# Fitting a Minibinder to a Mixed Polar and Apolar Site on RidA

A surface that mixes hydrophobic groups with charged ones poses two problems at once: a binder must cover the apolar parts, and it must compensate any polar groups it deprives of water. The enamine deaminase RidA from Erwiniaceae presented such a site, where aromatic and aliphatic side chains lay among arginines and carboxylates.

Target sequence: MNDDIQTINRHDVANVGHYSHCCAAQGLIFVSGQLPATDAGDMLSGESFARQTRQVFHNLDRCLQQAGVSAERLVMVRVYLSDIHHWDEFNRLYAAWLPHNKPARAVIAVSRLHHGVAIEIEAIAAAGSR

The starting design was a 69-residue minibinder: MTLRERFEAGLQRATLEELEAAARAWVEMEDGEPLRVTVGGERFAVDALEYVPLLMERLFAKRREEAAR

Computed backbone of the complex, before any changes:
């Protein structure tokens, strides 16, 4: 039994697949790749890039809150885009979402994302308030 | 007062519930429309890219204040 690893799931959404929303270990919180699904479970494939991106930010924020931290504690953000031409729009939305902190970041185009979505984001946050 | 000054004043009066609802309004808004939110009991229709940074800054601060209580 790994007592030093905590799995954390949002209580406000339906069950997910064979993974946790977050795992906390070694003073870090690892957030699974978030897709643009609404809280009701509707996947926003086919909605605008901006709509999908704002939903992913919401989903990240909810995961972090469940883990007892906020987006202010992010240390790494990995962004997967279905089309690199979304980069400038992504960056504007991202800067509005996180106006002050600047975690380490990678933004990468991939050939395809699950469900045909435009964006997926995984992240790492610092656990604890100190 | 300018629109920005009224919005900032509204943010200072806002409850956590209002700020969370305003952030959700940004998530759900229609492209090409103004962001429509209530903060400090006052309704606003504003440019999202210009005003969301102010909203998010206050929301994060309010969450910290509430967590410290």

On binder helix 2, W26 lay against target R54, F57 and W97, and V27 against target R54, Q55 and H58. Binder helix 3 reached from target R92 and A96 across to target D61 and E72. Each mutant was made from, and compared with, the best design so far, called the incumbent. All structures and changes in binding came from computation, not experiment.

## 1. M56Y

The substitution M56Y, in binder helix 3, was predicted to be beneficial. Methionine had touched target W97 and P99, whereas tyrosine rested on W97 alone. Nearby, binder R63 gained a hydrogen bond to target Q65. A rigid aromatic ring may have suited the target's indole better than a flexible thioether did. This mutant became the incumbent.

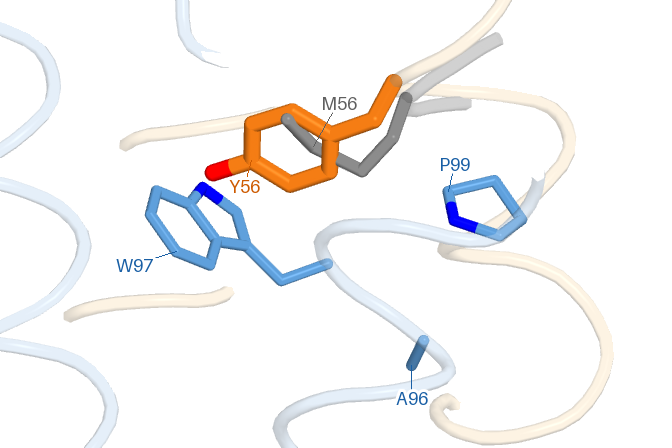
M56Y beside target A96, W97 and P99, with the old side chain gray, the new one orange and target residues blue. Each close-up shows one of several predicted models, with close polar atoms joined by dashes; the description keeps to bonds found in a majority of the models.

## 2. L49G

L49G, also in helix 3, was predicted to be deleterious and was discarded. Leucine had packed against target R92 and L93, but glycine made no lasting contact. Removing the side chain probably uncovered this patch and may also have loosened the binder helix.

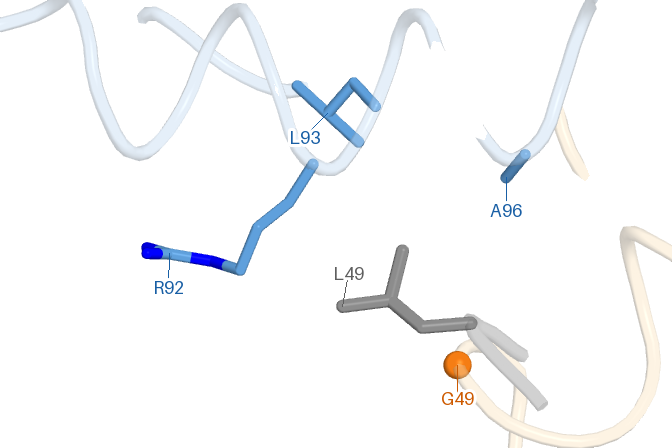
L49G near target R92, L93 and A96.

## 3. E57I

The prediction for E57I in helix 3 was deleterious, so the incumbent stood. Glutamate had both touched target H100 and hydrogen-bonded to it. Isoleucine lay against target P99 and H100 but could form no such bond, and binder R63 lost its links to target D61 and Q65. The added apolar contact apparently did not repay these polar losses.

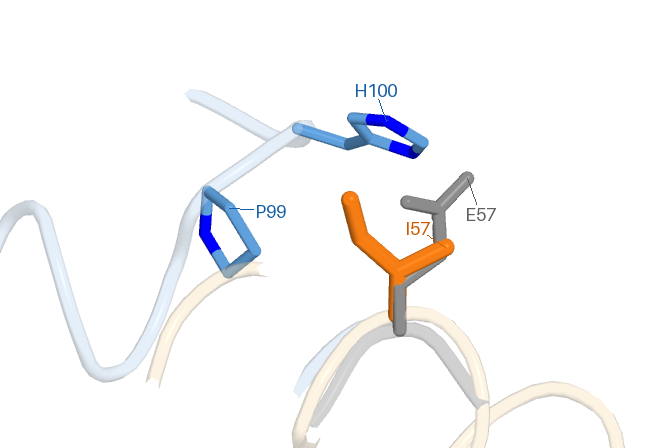
E57I beside target P99 and H100.

## 4. F60W

Enlarging a helix 3 ring through F60W was predicted to be beneficial. Phenylalanine had covered target S70, A71 and E72. Tryptophan kept those contacts, reached target L98 and hydrogen-bonded to target D61. An indole offers both a broad face and an NH donor, which plausibly suited an apolar patch bordered by a carboxylate. Elsewhere, binder E20 gained a salt bridge to target R62, while binder L49 eased away from target R92. The substitution was carried forward with M56Y.

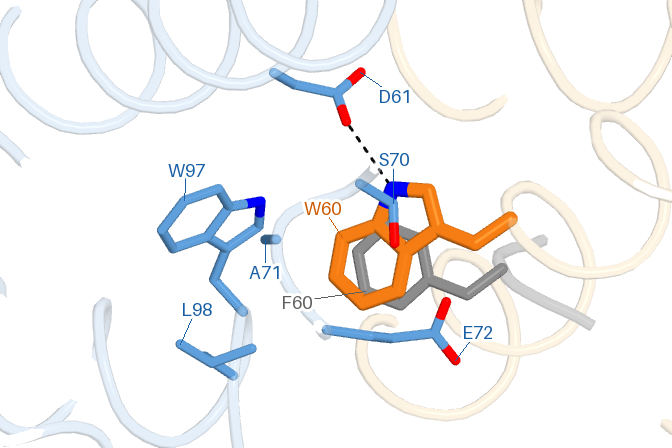
F60W among target D61, S70, A71, E72, W97 and L98.

## 5. E28D

E28D, in helix 2, was predicted to be neutral and was not kept. Glutamate had only grazed target R51, whereas the shorter aspartate formed a salt bridge with it. An ion pair can cost about as much in lost hydration as it returns, which may explain the lack of benefit.

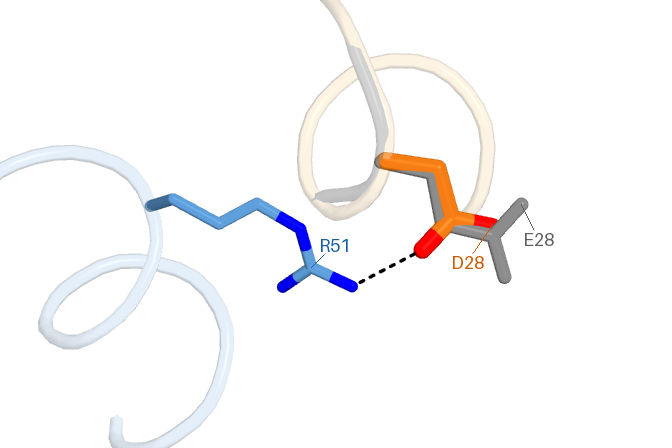
E28D beside target R51.

## 6. W60S

Shrinking the helix 3 tryptophan through W60S was predicted to be deleterious. Serine retained only the contact with target E72, giving up target S70, A71 and L98 and the hydrogen bond to target D61. Its hydroxyl is also a donor, but the side chain presumably lacked the necessary reach and surface. Binder W60 stayed.

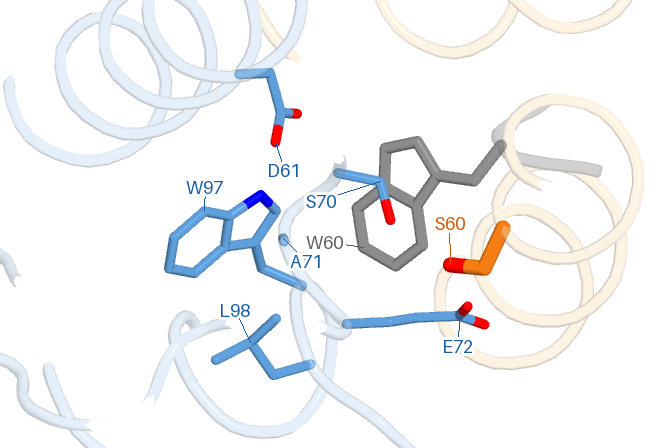
W60S among target D61, S70, A71, E72, W97 and L98.

## 7. E20K

The charge reversal E20K, in helix 2, was predicted to be deleterious and was dropped. Glutamate had paired with target R62, while lysine found no stable partner. Binder W60 and R63 also lost their bonds to target D61. A cation near the target arginine was probably unfavorable, and the disturbance seemed to spread through the neighboring polar network.

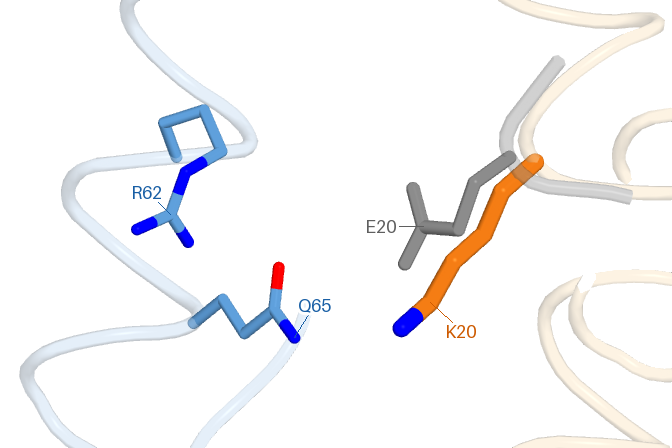
E20K near target R62 and Q65.

## 8. L49Q

For L49Q in helix 3, the predicted effect was neutral, and leucine was retained. In this incumbent, leucine only brushed target R92, L93 and A96. Glutamine hydrogen-bonded to the backbone of target R92, but binder V52 lost contact with target A96. Read alongside L49G, this suggested that having a side chain here mattered more than its being hydrophobic.

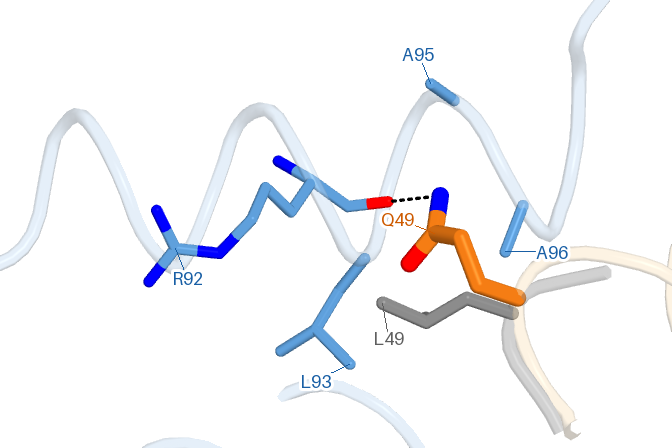
L49Q near target R92, L93, A95 and A96.

## 9. R63L

R63L, late in helix 3, was predicted to be deleterious and was set aside. Arginine had formed a salt bridge with target D61 and leaned on target Q65, despite lying near the positive target R62. Leucine merely skimmed target Q65 and S70. The bonds from binder E20 to target R62 and from binder W60 to target D61 also disappeared, so the losses seemingly outweighed any relief of repulsion.

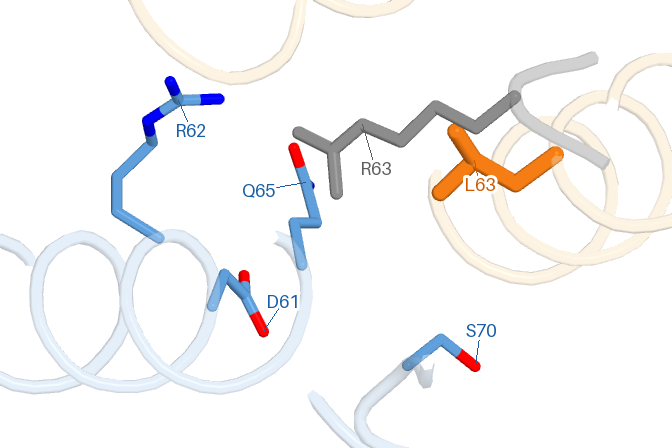
R63L among target D61, R62, Q65 and S70.

## 10. Y56D

Y56D, in helix 3, was predicted to be strongly deleterious, and tyrosine remained. Its ring had rested on target W97, which aspartate scarcely reached. Binder W60 also lost its hydrogen bond to target D61 and its contact with target A71. A short carboxylate probably paid twice here, providing little apolar surface and needing water in a place where the target was hydrophobic.

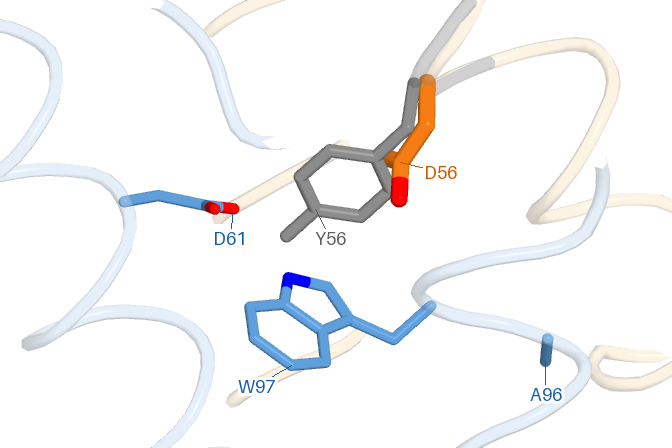
Y56D near target D61, A96 and W97.

## 11. R63A

Truncation by R63A in helix 3 was predicted to be deleterious, leaving the incumbent unchanged. Alanine kept none of arginine's contacts with target D61 and Q65, and binder E20 and W60 again lost their polar bonds. Because small and bulky apolar replacements both fared worse, arginine's charge and reach were the likely requirements.

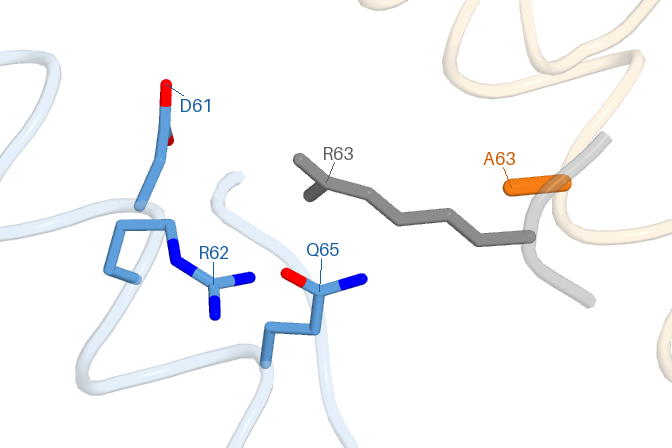
R63A near target D61, R62 and Q65.

## 12. P53G

P53G, within helix 3, was predicted to be beneficial. Proline had sat against target A96 and P99, whereas glycine made a backbone-to-backbone hydrogen bond with target A96. Glycine has the amide hydrogen that proline lacks, and its small size may have let the chains approach more closely. Binder W60 also gained contact with target W97, and binder E57 formed a hydrogen bond to target H100. This mutant became the incumbent, retaining M56Y and F60W.

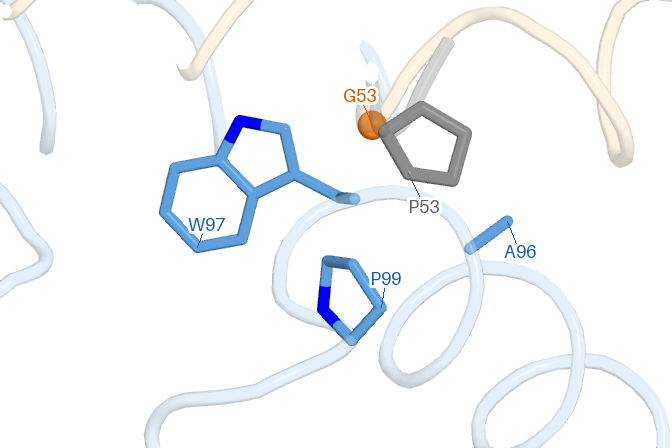
P53G beside target A96, W97 and P99.

## 13. V52I

The conservative helix 3 substitution V52I was predicted to be neutral and was not adopted. Valine and isoleucine both lay against target A96, and the extra carbon apparently found nothing further to cover.

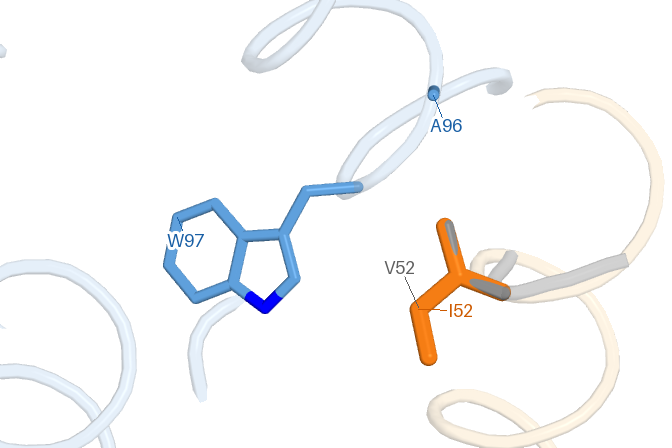
V52I beside target A96 and W97.

## 14. E28A

A neutral effect was predicted for E28A in helix 2, so glutamate stayed. Alanine, like glutamate, made only glancing contact with target R51. Together with E28D, this implied that the side chain contributed little, whether or not it formed an ion pair.

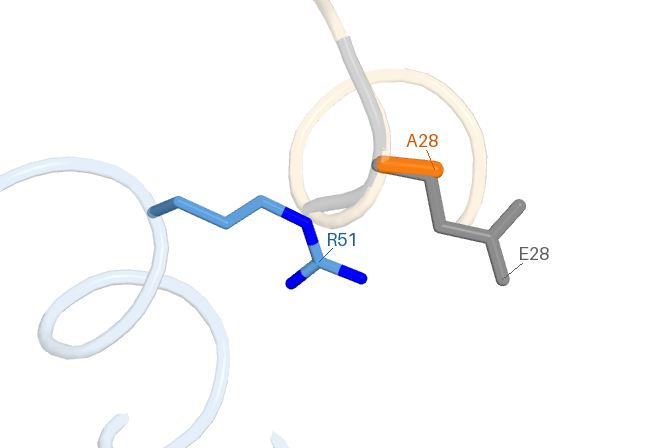
E28A beside target R51.

## 15. E57R

Reversing a helix 3 charge with E57R was predicted to be neutral, and the incumbent held. Arginine preserved the hydrogen bond to target H100 and also packed against that residue. Given the result with isoleucine, the position seemed to prefer a polar side chain of either charge.

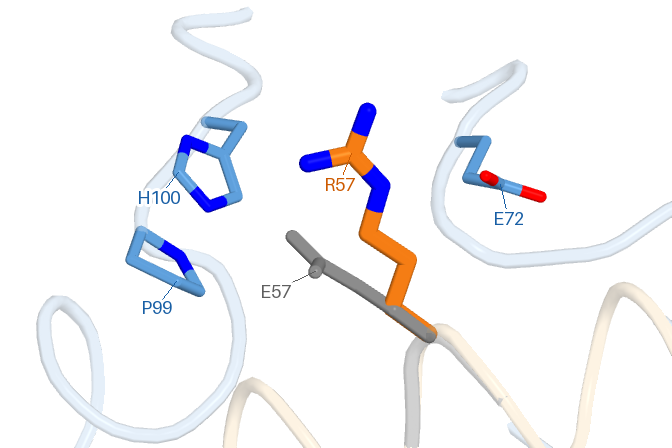
E57R near target E72, P99 and H100.

## 16. R24E

R24E, in helix 2, was predicted to be neutral and was not carried forward. Arginine had formed a salt bridge with target D39, while glutamate only grazed target H58. The contacts did not explain why losing this pair cost so little.

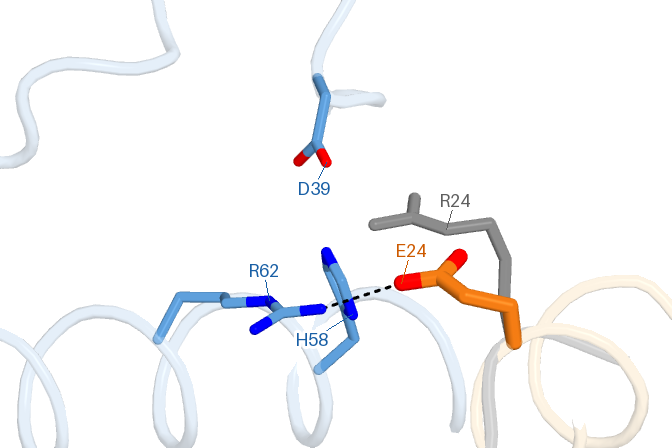
R24E near target D39, H58 and R62.

## 17. Y56F

Removing a hydroxyl through Y56F in helix 3 was predicted to be neutral, and tyrosine was kept. Either ring packed against target W97. New contacts from binder M29 to target R54 and from binder V52 to target W97 brought no evident gain. The ring, rather than its hydroxyl, therefore appeared to account for the advantage over methionine.

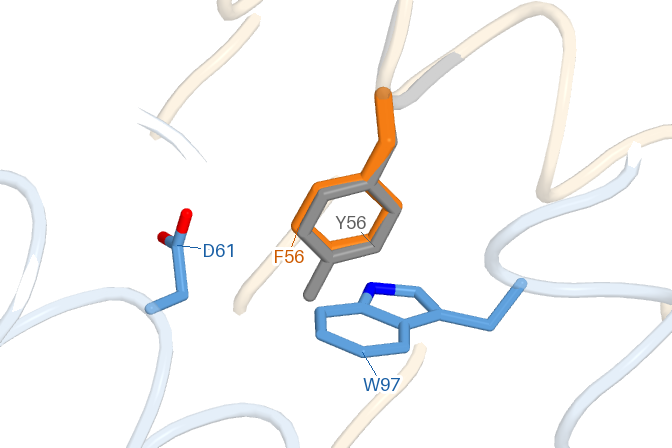
Y56F near target D61 and W97.

## The resulting design

The best design combined M56Y, F60W and P53G and was predicted to bind far better than the starting design, with a confidently modelled interface.

Final sequence: MTLRERFEAGLQRATLEELEAAARAWVEMEDGEPLRVTVGGERFAVDALEYVGLLYERLWAKRREEAAR

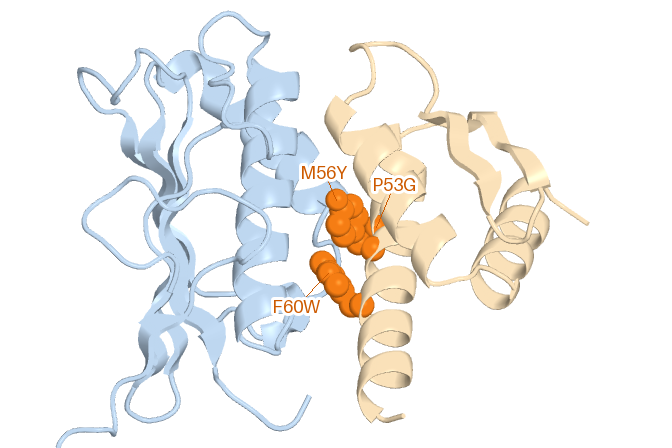
The final complex, with the target pale blue, the binder pale orange and the side chains that differ from the start as orange spheres.

## What the predictions favored

The predictions favored two aromatic anchors on binder helix 3: tyrosine or phenylalanine at position 56 against target W97, and tryptophan at position 60, spanning target A71 and L98 while bonding to target D61. Glycine was preferred to proline at binder position 53, where the backbone met target A96.

Around these anchors, the favored charges were binder E20 opposite target R62 and binder R63 opposite target D61. Binder position 57 accepted either glutamate or arginine, and position 49 either leucine or glutamine. Binder positions 24, 28 and 52 tolerated the substitutions tried, so a modelled salt bridge was not by itself a sign of importance. Binder W26, V27, M29 and D31 around target R54, and binder R64 opposite target E72, engaged the target in both the starting and final models but were never varied.

The changes to avoid, according to the predictions, were aspartate at binder position 56 above all, along with a small residue at 60, a positive charge at 20, apolar replacements at 57 or 63, and loss of the side chain at 49.